Q: The target is the cryptic POLO box 1 domain of Xenopus laevis PLK4.

Target sequence: TLRSIISPLNAERLKPIRQKTKNAVVSILESGEVCMEFLKEQNSQERVKEVLRISCDGNLIYVYHPNEGKGFPLVDRPPSPPENRLSYTFDSLPEKYWKKYQYAAKFIKLVRSK

Starting minibinder: GEELSEEEKEELDLASDFLEILLRKALENGDKLSEEAVRRIRRQFREVVEVDELTRREIRRIYRELKEIVEEHGVNVPLEVLEELLEAQ

Here is the predicted structure of the unmutated complex.
Amino acid sequence: TLRSIISPLNAERLKPIRQKTKNAVVSILESGEVCMEFLKEQNSQERVKEVLRISCDGNLIYVYHPNEGKGFPLVDRPPSPPENRLSYTFDSLPEKYWKKYQYAAKFIKLVRSK
Amino acid sequence: GEELSEEEKEELDLASDFLEILLRKALENGDKLSEEAVRRIRRQFREVVEVDELTRREIRRIYRELKEIVEEHGVNVPLEVLEELLEAQ
Repeated sequence: TLRSIISPLNAERLKPIRQKTKNAVVSILESGEVCMEFLKEQNSQERVKEVLRISCDGNLIYVYHPNEGKGFPLVDRPPSPPENRLSYTFDSLPEKYWKKYQYAAKFIKLVRSK
Repeated sequence: GEELSEEEKEELDLASDFLEILLRKALENGDKLSEEAVRRIRRQFREVVEVDELTRREIRRIYRELKEIVEEHGVNVPLEVLEELLEAQ
């Protein structure tokens, strides 16, 4: 399981931040959630194609694909989760999302070190 | 050249983004890319990505992206230095 590789991330007491990189936007939201918006370029615009929305304690993960997979324009906050979002716990997270979760965890560790 | 699966491409994209964050943090501390900073960045990068998953082509792509970031901070870094930072298998 993912637990054999890392512990759940923890964003407690971290200030909200939104940091764009070429392929993703990584955020700590006002709610304490950690959010990753994965970007693809479409028609010369960056679109959010997949979102991982992770609880402050790292144990709940929502995964969704905005606009039924067509993507959503990049704006100053993540797209809201739809009712049909996928929902996982840390211990049930499918392997295909492990690297993405680990990236979020490393981001949190980096933010906490300053 | 070599053709990567979509999963491999996504993994390399994430690795590139993380390295961008590490590089920006090092540059914001007022340091030029010192030997110590490069070693620290390599260590942190290896914790995220297994080196044998990179190809020479993807290393050059990542270098070009990183070079632009370095130049934004007024530092000119030779291609060889950035390639050493990423180290292919």

A: All structures and changes in binding described here are computed predictions, not laboratory measurements.

Q: What does the binder substitution Asp17Asn do in the first round?

A: The modelled interface holds level, so Asp17 stays. On helix 1, the neutral amide keeps hydrogen bonds to target Thr21 and the Asn23 backbone, but loses the one to the Asn23 side chain, along with contact with target Tyr103.

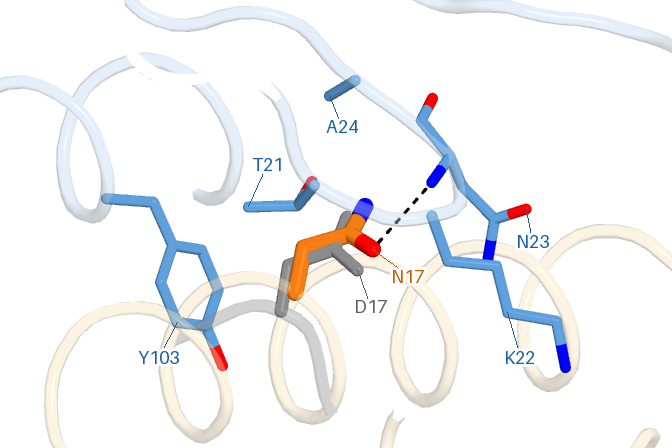
Asp17Asn, with the old side chain gray, the new one orange and target residues, including Thr21, Asn23 and Tyr103, blue. Throughout, dashed lines are the polar contacts of just the one model drawn; the text counts only contacts that most of the models share.

Q: What about Leu14Phe/Phe18Ile, on the same helix?

A: The modelled interface deteriorates. Binder Leu14 lay against target Phe38, Lys100 and Tyr103; in a shifted pose, phenylalanine meets Tyr103 and Lys106 instead. The smaller Ile18 gives up target Tyr103 and Lys106 and only grazes Leu110.

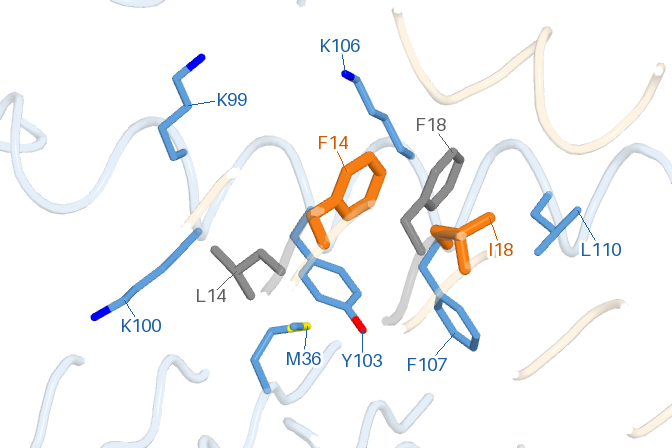
Leu14Phe/Phe18Ile near target Lys100, Tyr103, Lys106 and Leu110.

Q: And Lys25Trp, further along helix 1?

A: The modelled interface improves greatly, and this becomes the parent sequence. Both side chains touch target Leu110 and Lys114, but tryptophan probably covers the leucine better while removing a positive charge beside the lysine. The binder shifts, bringing its Phe18 against target Phe107 and its Pro78 against target Leu110.

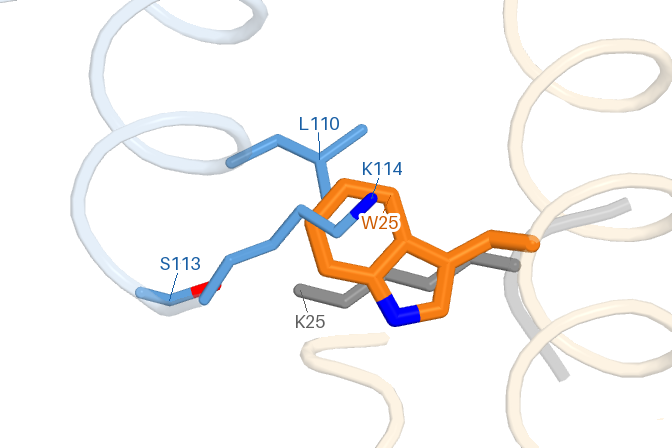
Lys25Trp beside target Leu110, Ser113 and Lys114.

Q: How does Glu11Trp/Leu14Gln/Trp25Ile fare against that parent?

A: The modelled interface deteriorates sharply. The binder sits differently, and none of the three positions holds a steady contact. Losing the nonpolar packing of its Leu14 and Trp25 may be responsible, though the substitutions cannot be separated.

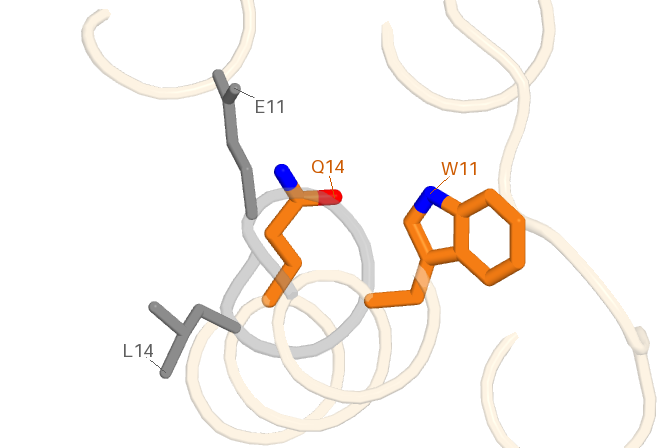
Glu11Trp/Leu14Gln, with the old binder laid onto the new pose.

Q: What happens with Leu14Phe/Arg60Glu?

A: There is a large deterioration in the modelled interface, and no reliable pose emerges. Binder Leu14 had nestled among target Phe38, Lys99, Lys100 and Tyr103, while Arg60 on binder helix 3 had no steady partner. The contacts leave the cause unclear.

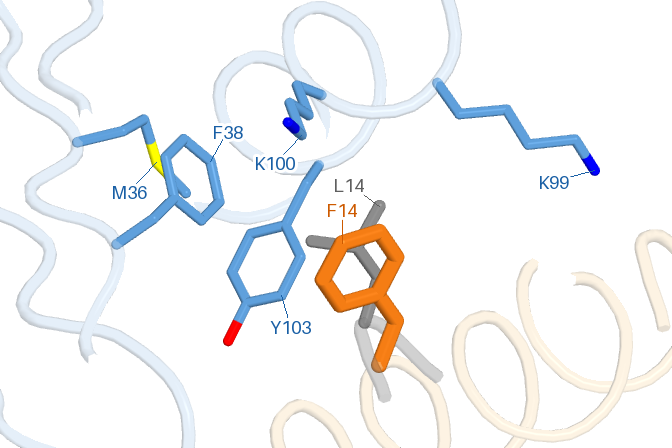
Leu14Phe among target Phe38, Lys99, Lys100 and Tyr103.

Q: And Leu14Trp/Asp17Ser?

A: Again the modelled interface deteriorates greatly, leaving the binder's placement uncertain. Tryptophan may be too bulky for the site, and serine may be too short to reproduce aspartate's hydrogen bonds with target Thr21, Lys22 and Asn23.

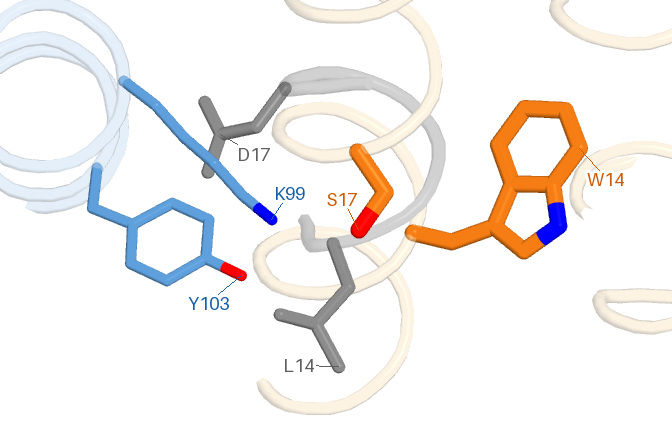
Leu14Trp/Asp17Ser near target Lys99 and Tyr103, with the old binder overlaid on the new pose.

Q: What comes of Arg24Glu/Trp25Gln?

A: The modelled interface deteriorates severely, with no dependable pose. Binder Arg24 only brushed target Gln19 and Lys20, so the likelier cause is replacing the ring on target Leu110 and Lys114 with a polar amide.

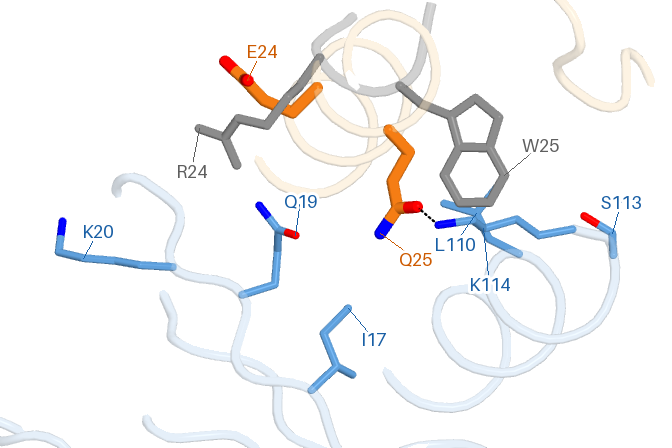
Arg24Glu/Trp25Gln near target Gln19, Lys20, Leu110 and Lys114.

Q: How about Leu14Ile/Trp25Phe?

A: The modelled interface is essentially unchanged, and the parent stays. Binder Phe25 still rests on target Leu110 and Lys114, suggesting that a smaller aromatic ring can serve. Binder Ile14 keeps target Lys99 and Tyr103 but loses Phe38 and Lys100.

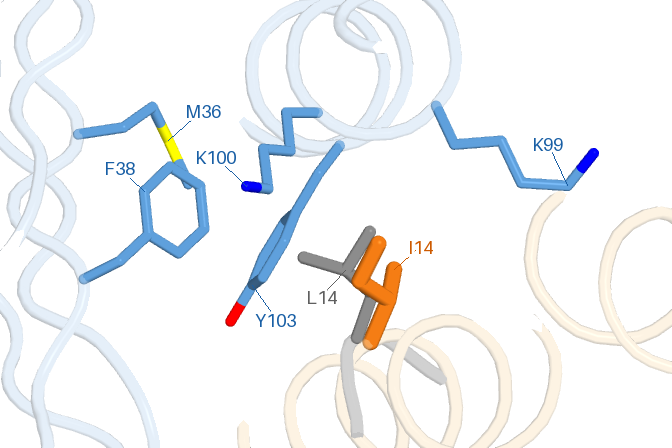
Leu14Ile among target Phe38, Lys99, Lys100 and Tyr103.

Q: What does Asp52Glu/Val81Ser do?

A: It makes the modelled interface deteriorate steeply, and the pose becomes unreliable. Asp52, in a binder loop, formed a salt bridge with target Lys22, and Val81 on helix 4 leaned on target Lys106 and Lys109. A longer acid might fit poorly, or serine might fail to cover the lysines' hydrocarbon stems.

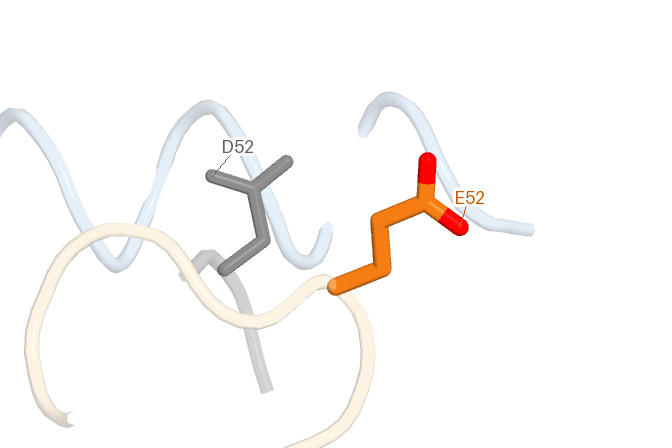
Asp52Glu, with the old binder superimposed on the new pose.

Q: And Glu20Gln/Trp25Arg?

A: The modelled interface deteriorates greatly. Binder Glu20 touched target Thr21 and hydrogen-bonded to the Lys22 backbone; glutamine does neither. Binder Arg25 still reaches target Leu110 and Lys114, but its positive charge probably repels that lysine.

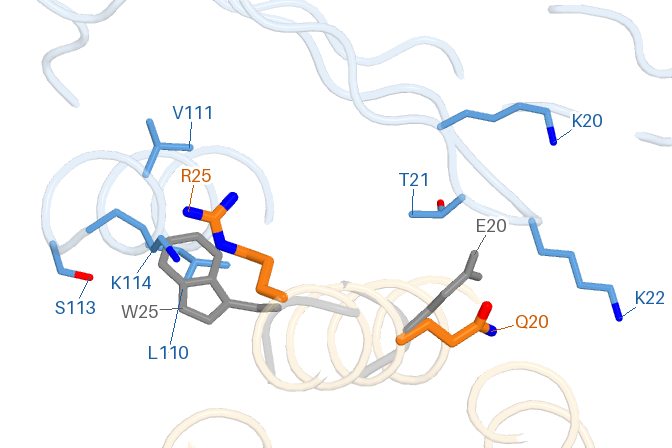
Glu20Gln/Trp25Arg near target Thr21, Lys22, Leu110 and Lys114.

Q: What about Arg24Ser/Ala88Glu/Gln89Arg?

A: This round leaves the modelled interface about level and is not carried forward. Binder Ser24 grazes target Gln19, much as arginine did, and the binder's last two residues have no steady contact before or after.

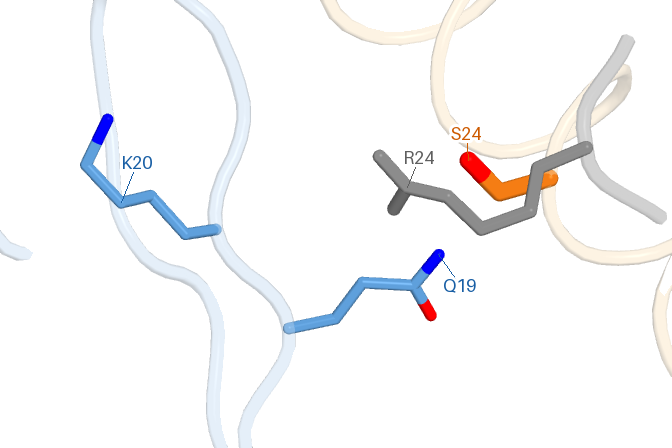
Arg24Ser beside target Gln19 and Lys20.

Q: How does Arg24Leu/Leu85Tyr compare?

A: The modelled interface holds steady, so the parent remains. Binder Leu24 also just skims target Gln19. On binder helix 4, Tyr85 keeps leucine's contact with target Lys106 but loses Tyr103, so the larger ring appears to add little.

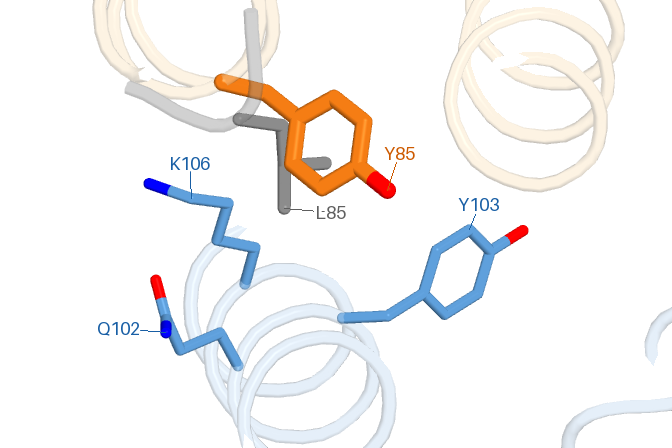
Leu85Tyr near target Gln102, Tyr103 and Lys106.

Q: And Arg24Gln/Trp25Phe/Arg64Glu?

A: There is no appreciable change in the modelled interface, and the parent is retained. Phenylalanine again stands in for tryptophan against target Leu110 and Lys114. Binder Gln24 remains peripheral, and position 64 on helix 3 has no steady partner with either charge.

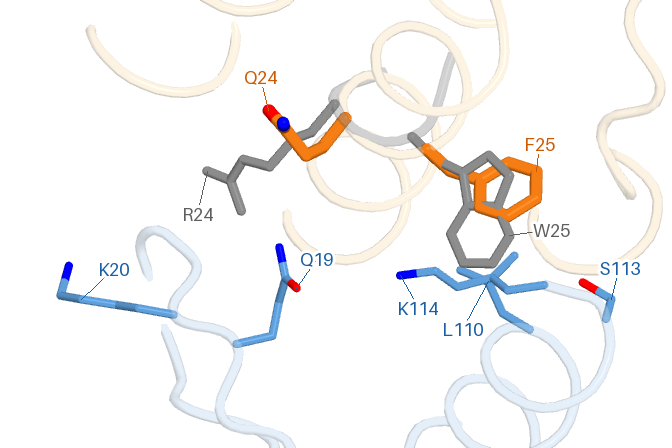
Arg24Gln/Trp25Phe near target Gln19, Lys20, Leu110 and Lys114.

Q: What follows from Trp25Ile/Val51Trp?

A: The modelled interface deteriorates. In a different pose, binder Ile25 leaves target Leu110 and Lys114, and loop position 51 trades a backbone hydrogen bond to target Lys22 for packing against Lys106. The new ring apparently cannot make up for what is lost.

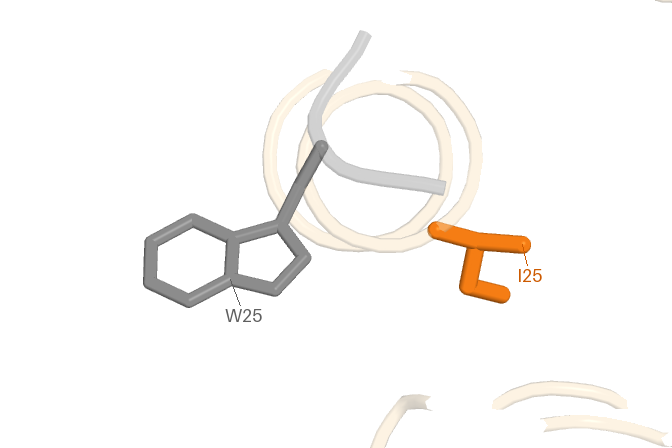
Trp25Ile, with the old binder laid onto the new pose.

Q: What about Trp25Phe/Glu58Gln/Pro78Asn?

A: The modelled interface comes out about equal, and the parent stays. Yet the binder lies differently: its Phe25 has no steady contact, its loop position 78 loses target Leu110 and Ser113, and its position 58 remains uninvolved. These contacts do not explain the even result.

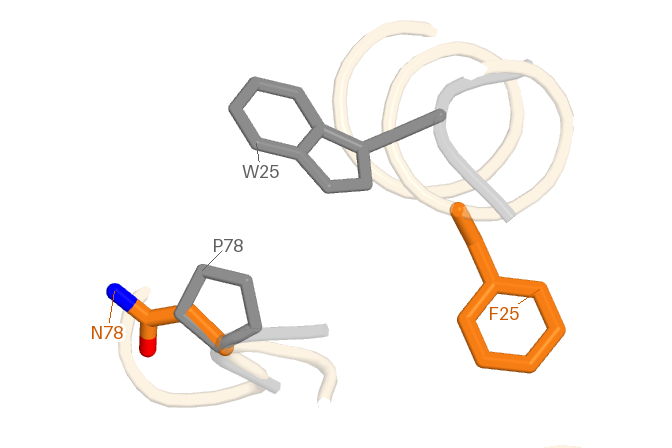
Trp25Phe/Pro78Asn, with the old binder overlaid on the new pose.

Q: And Asp17Asn/Phe18Leu?

A: The modelled interface deteriorates heavily. The pose changes, removing the hydrogen bonds of binder Asp17 and the packing of binder Phe18 on target Tyr103, Lys106 and Phe107. Asp17Asn alone was neutral in the starting design, which hints at Phe18Leu or the combination, although the parent now differs.

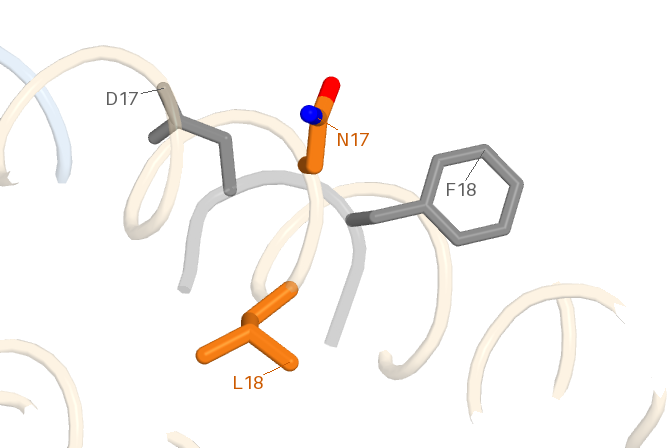
Asp17Asn/Phe18Leu, with the old binder superimposed on the new pose.

Q: How does Glu7Asp/Leu14Phe/Phe18Ile fare?

A: The modelled interface improves, giving a new parent sequence. Binder Phe14 keeps all of leucine's partners, Ile18 meets target Tyr103 and Leu110, and Asp7 brushes target Lys99. Binder Trp25 gains a hydrogen bond to target Gln19. Leu14Phe/Phe18Ile hurt the starting design, so its effect seems to depend on Trp25, Asp7 or both.

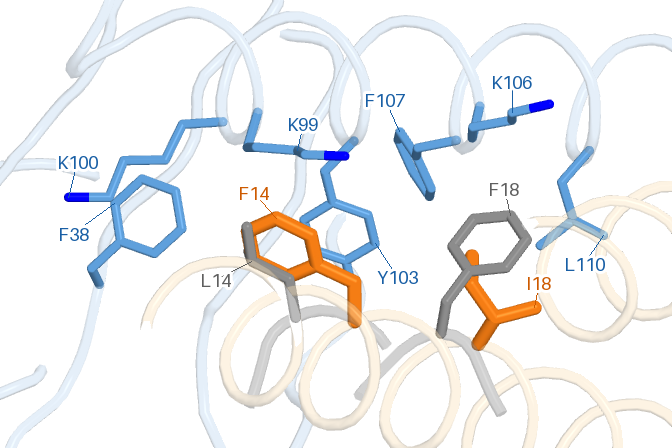
Leu14Phe/Phe18Ile among target Phe38, Lys99, Tyr103 and Leu110.

Q: What does Glu84Asp do?

A: The modelled interface stays much the same, so Glu84 remains on binder helix 4. The shorter acid keeps the salt bridge to target Lys106 but loses that to Lys109, suggesting that the latter is dispensable.

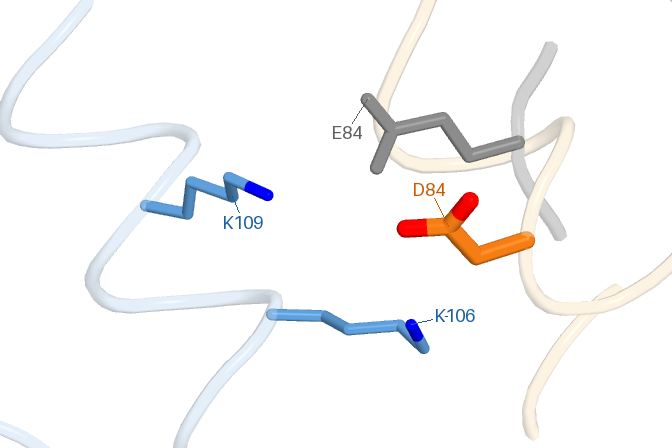
Glu84Asp beside target Lys106 and Lys109.

Q: And Glu11Asn/Leu79Phe?

A: The modelled interface improves, and both substitutions are kept. Where binder Glu11 hardly reached target Lys99, asparagine hydrogen-bonds to it, and binder Asp7 adds a salt bridge. Phe79 on binder helix 4 has no steady target contact, just as leucine had none, but neighbouring Glu80 now pairs with target Lys109. Neither substitution can be credited alone.

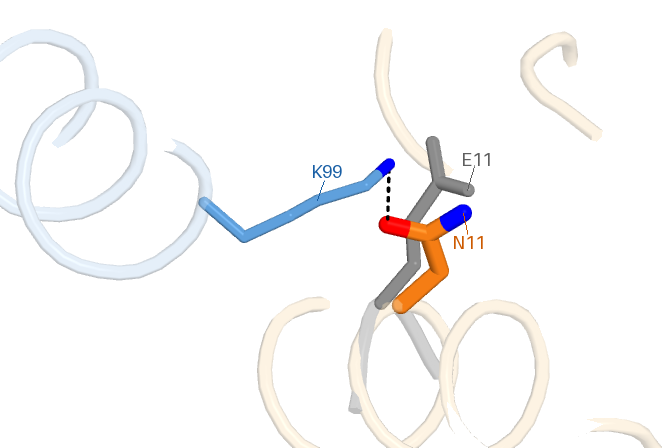
Glu11Asn beside target Lys99.

Q: Which design is best overall?

A: The one carrying Glu7Asp/Glu11Asn/Leu14Phe/Phe18Ile/Lys25Trp/Leu79Phe, whose modelled interface is confidently predicted and greatly improved over the start.

Final sequence: GEELSEDEKENLDFASDILEILLRWALENGDKLSEEAVRRIRRQFREVVEVDELTRREIRRIYRELKEIVEEHGVNVPFEVLEELLEAQ

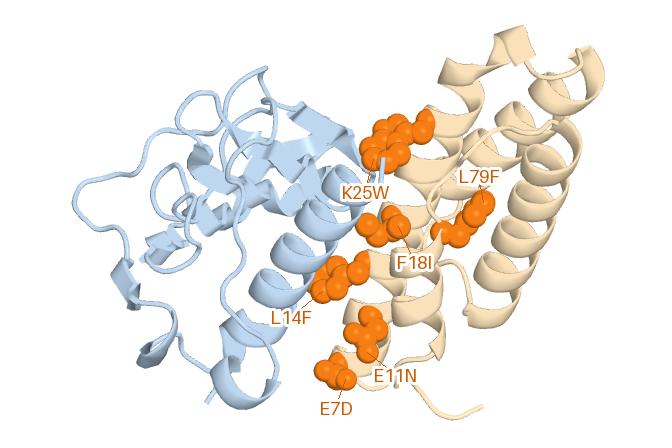
The final complex, with the target pale blue, the binder pale orange and side chains that differ from the start as orange spheres.

Q: What does this target want from a binder?

A: The predictions favor a nonpolar stripe on binder helix 1, at positions 14, 18, 21 and 25, facing target Tyr103, Phe107 and Leu110. The clearest preference is an aromatic ring at 25, beside target Leu110 and Lys114. Positions 14 and 18 suit hydrophobic side chains, with the best sizes depending on the surrounding sequence.

Around that stripe, the favored binder offers polar partners: Asp17 and Glu20 for the target stretch from Thr21 to Asn23, Asp7 and Asn11 for target Lys99, and helix 4 acids flanking Val81 for target Lys106 and Lys109. Binder position 24 accepts several uncharged residues.

The predictions argue against lysine, arginine, glutamine or isoleucine at binder position 25, glutamine or tryptophan at 14, and serine at 17 or 81. Except for lysine at 25, these warnings rest on combined substitutions and remain tentative.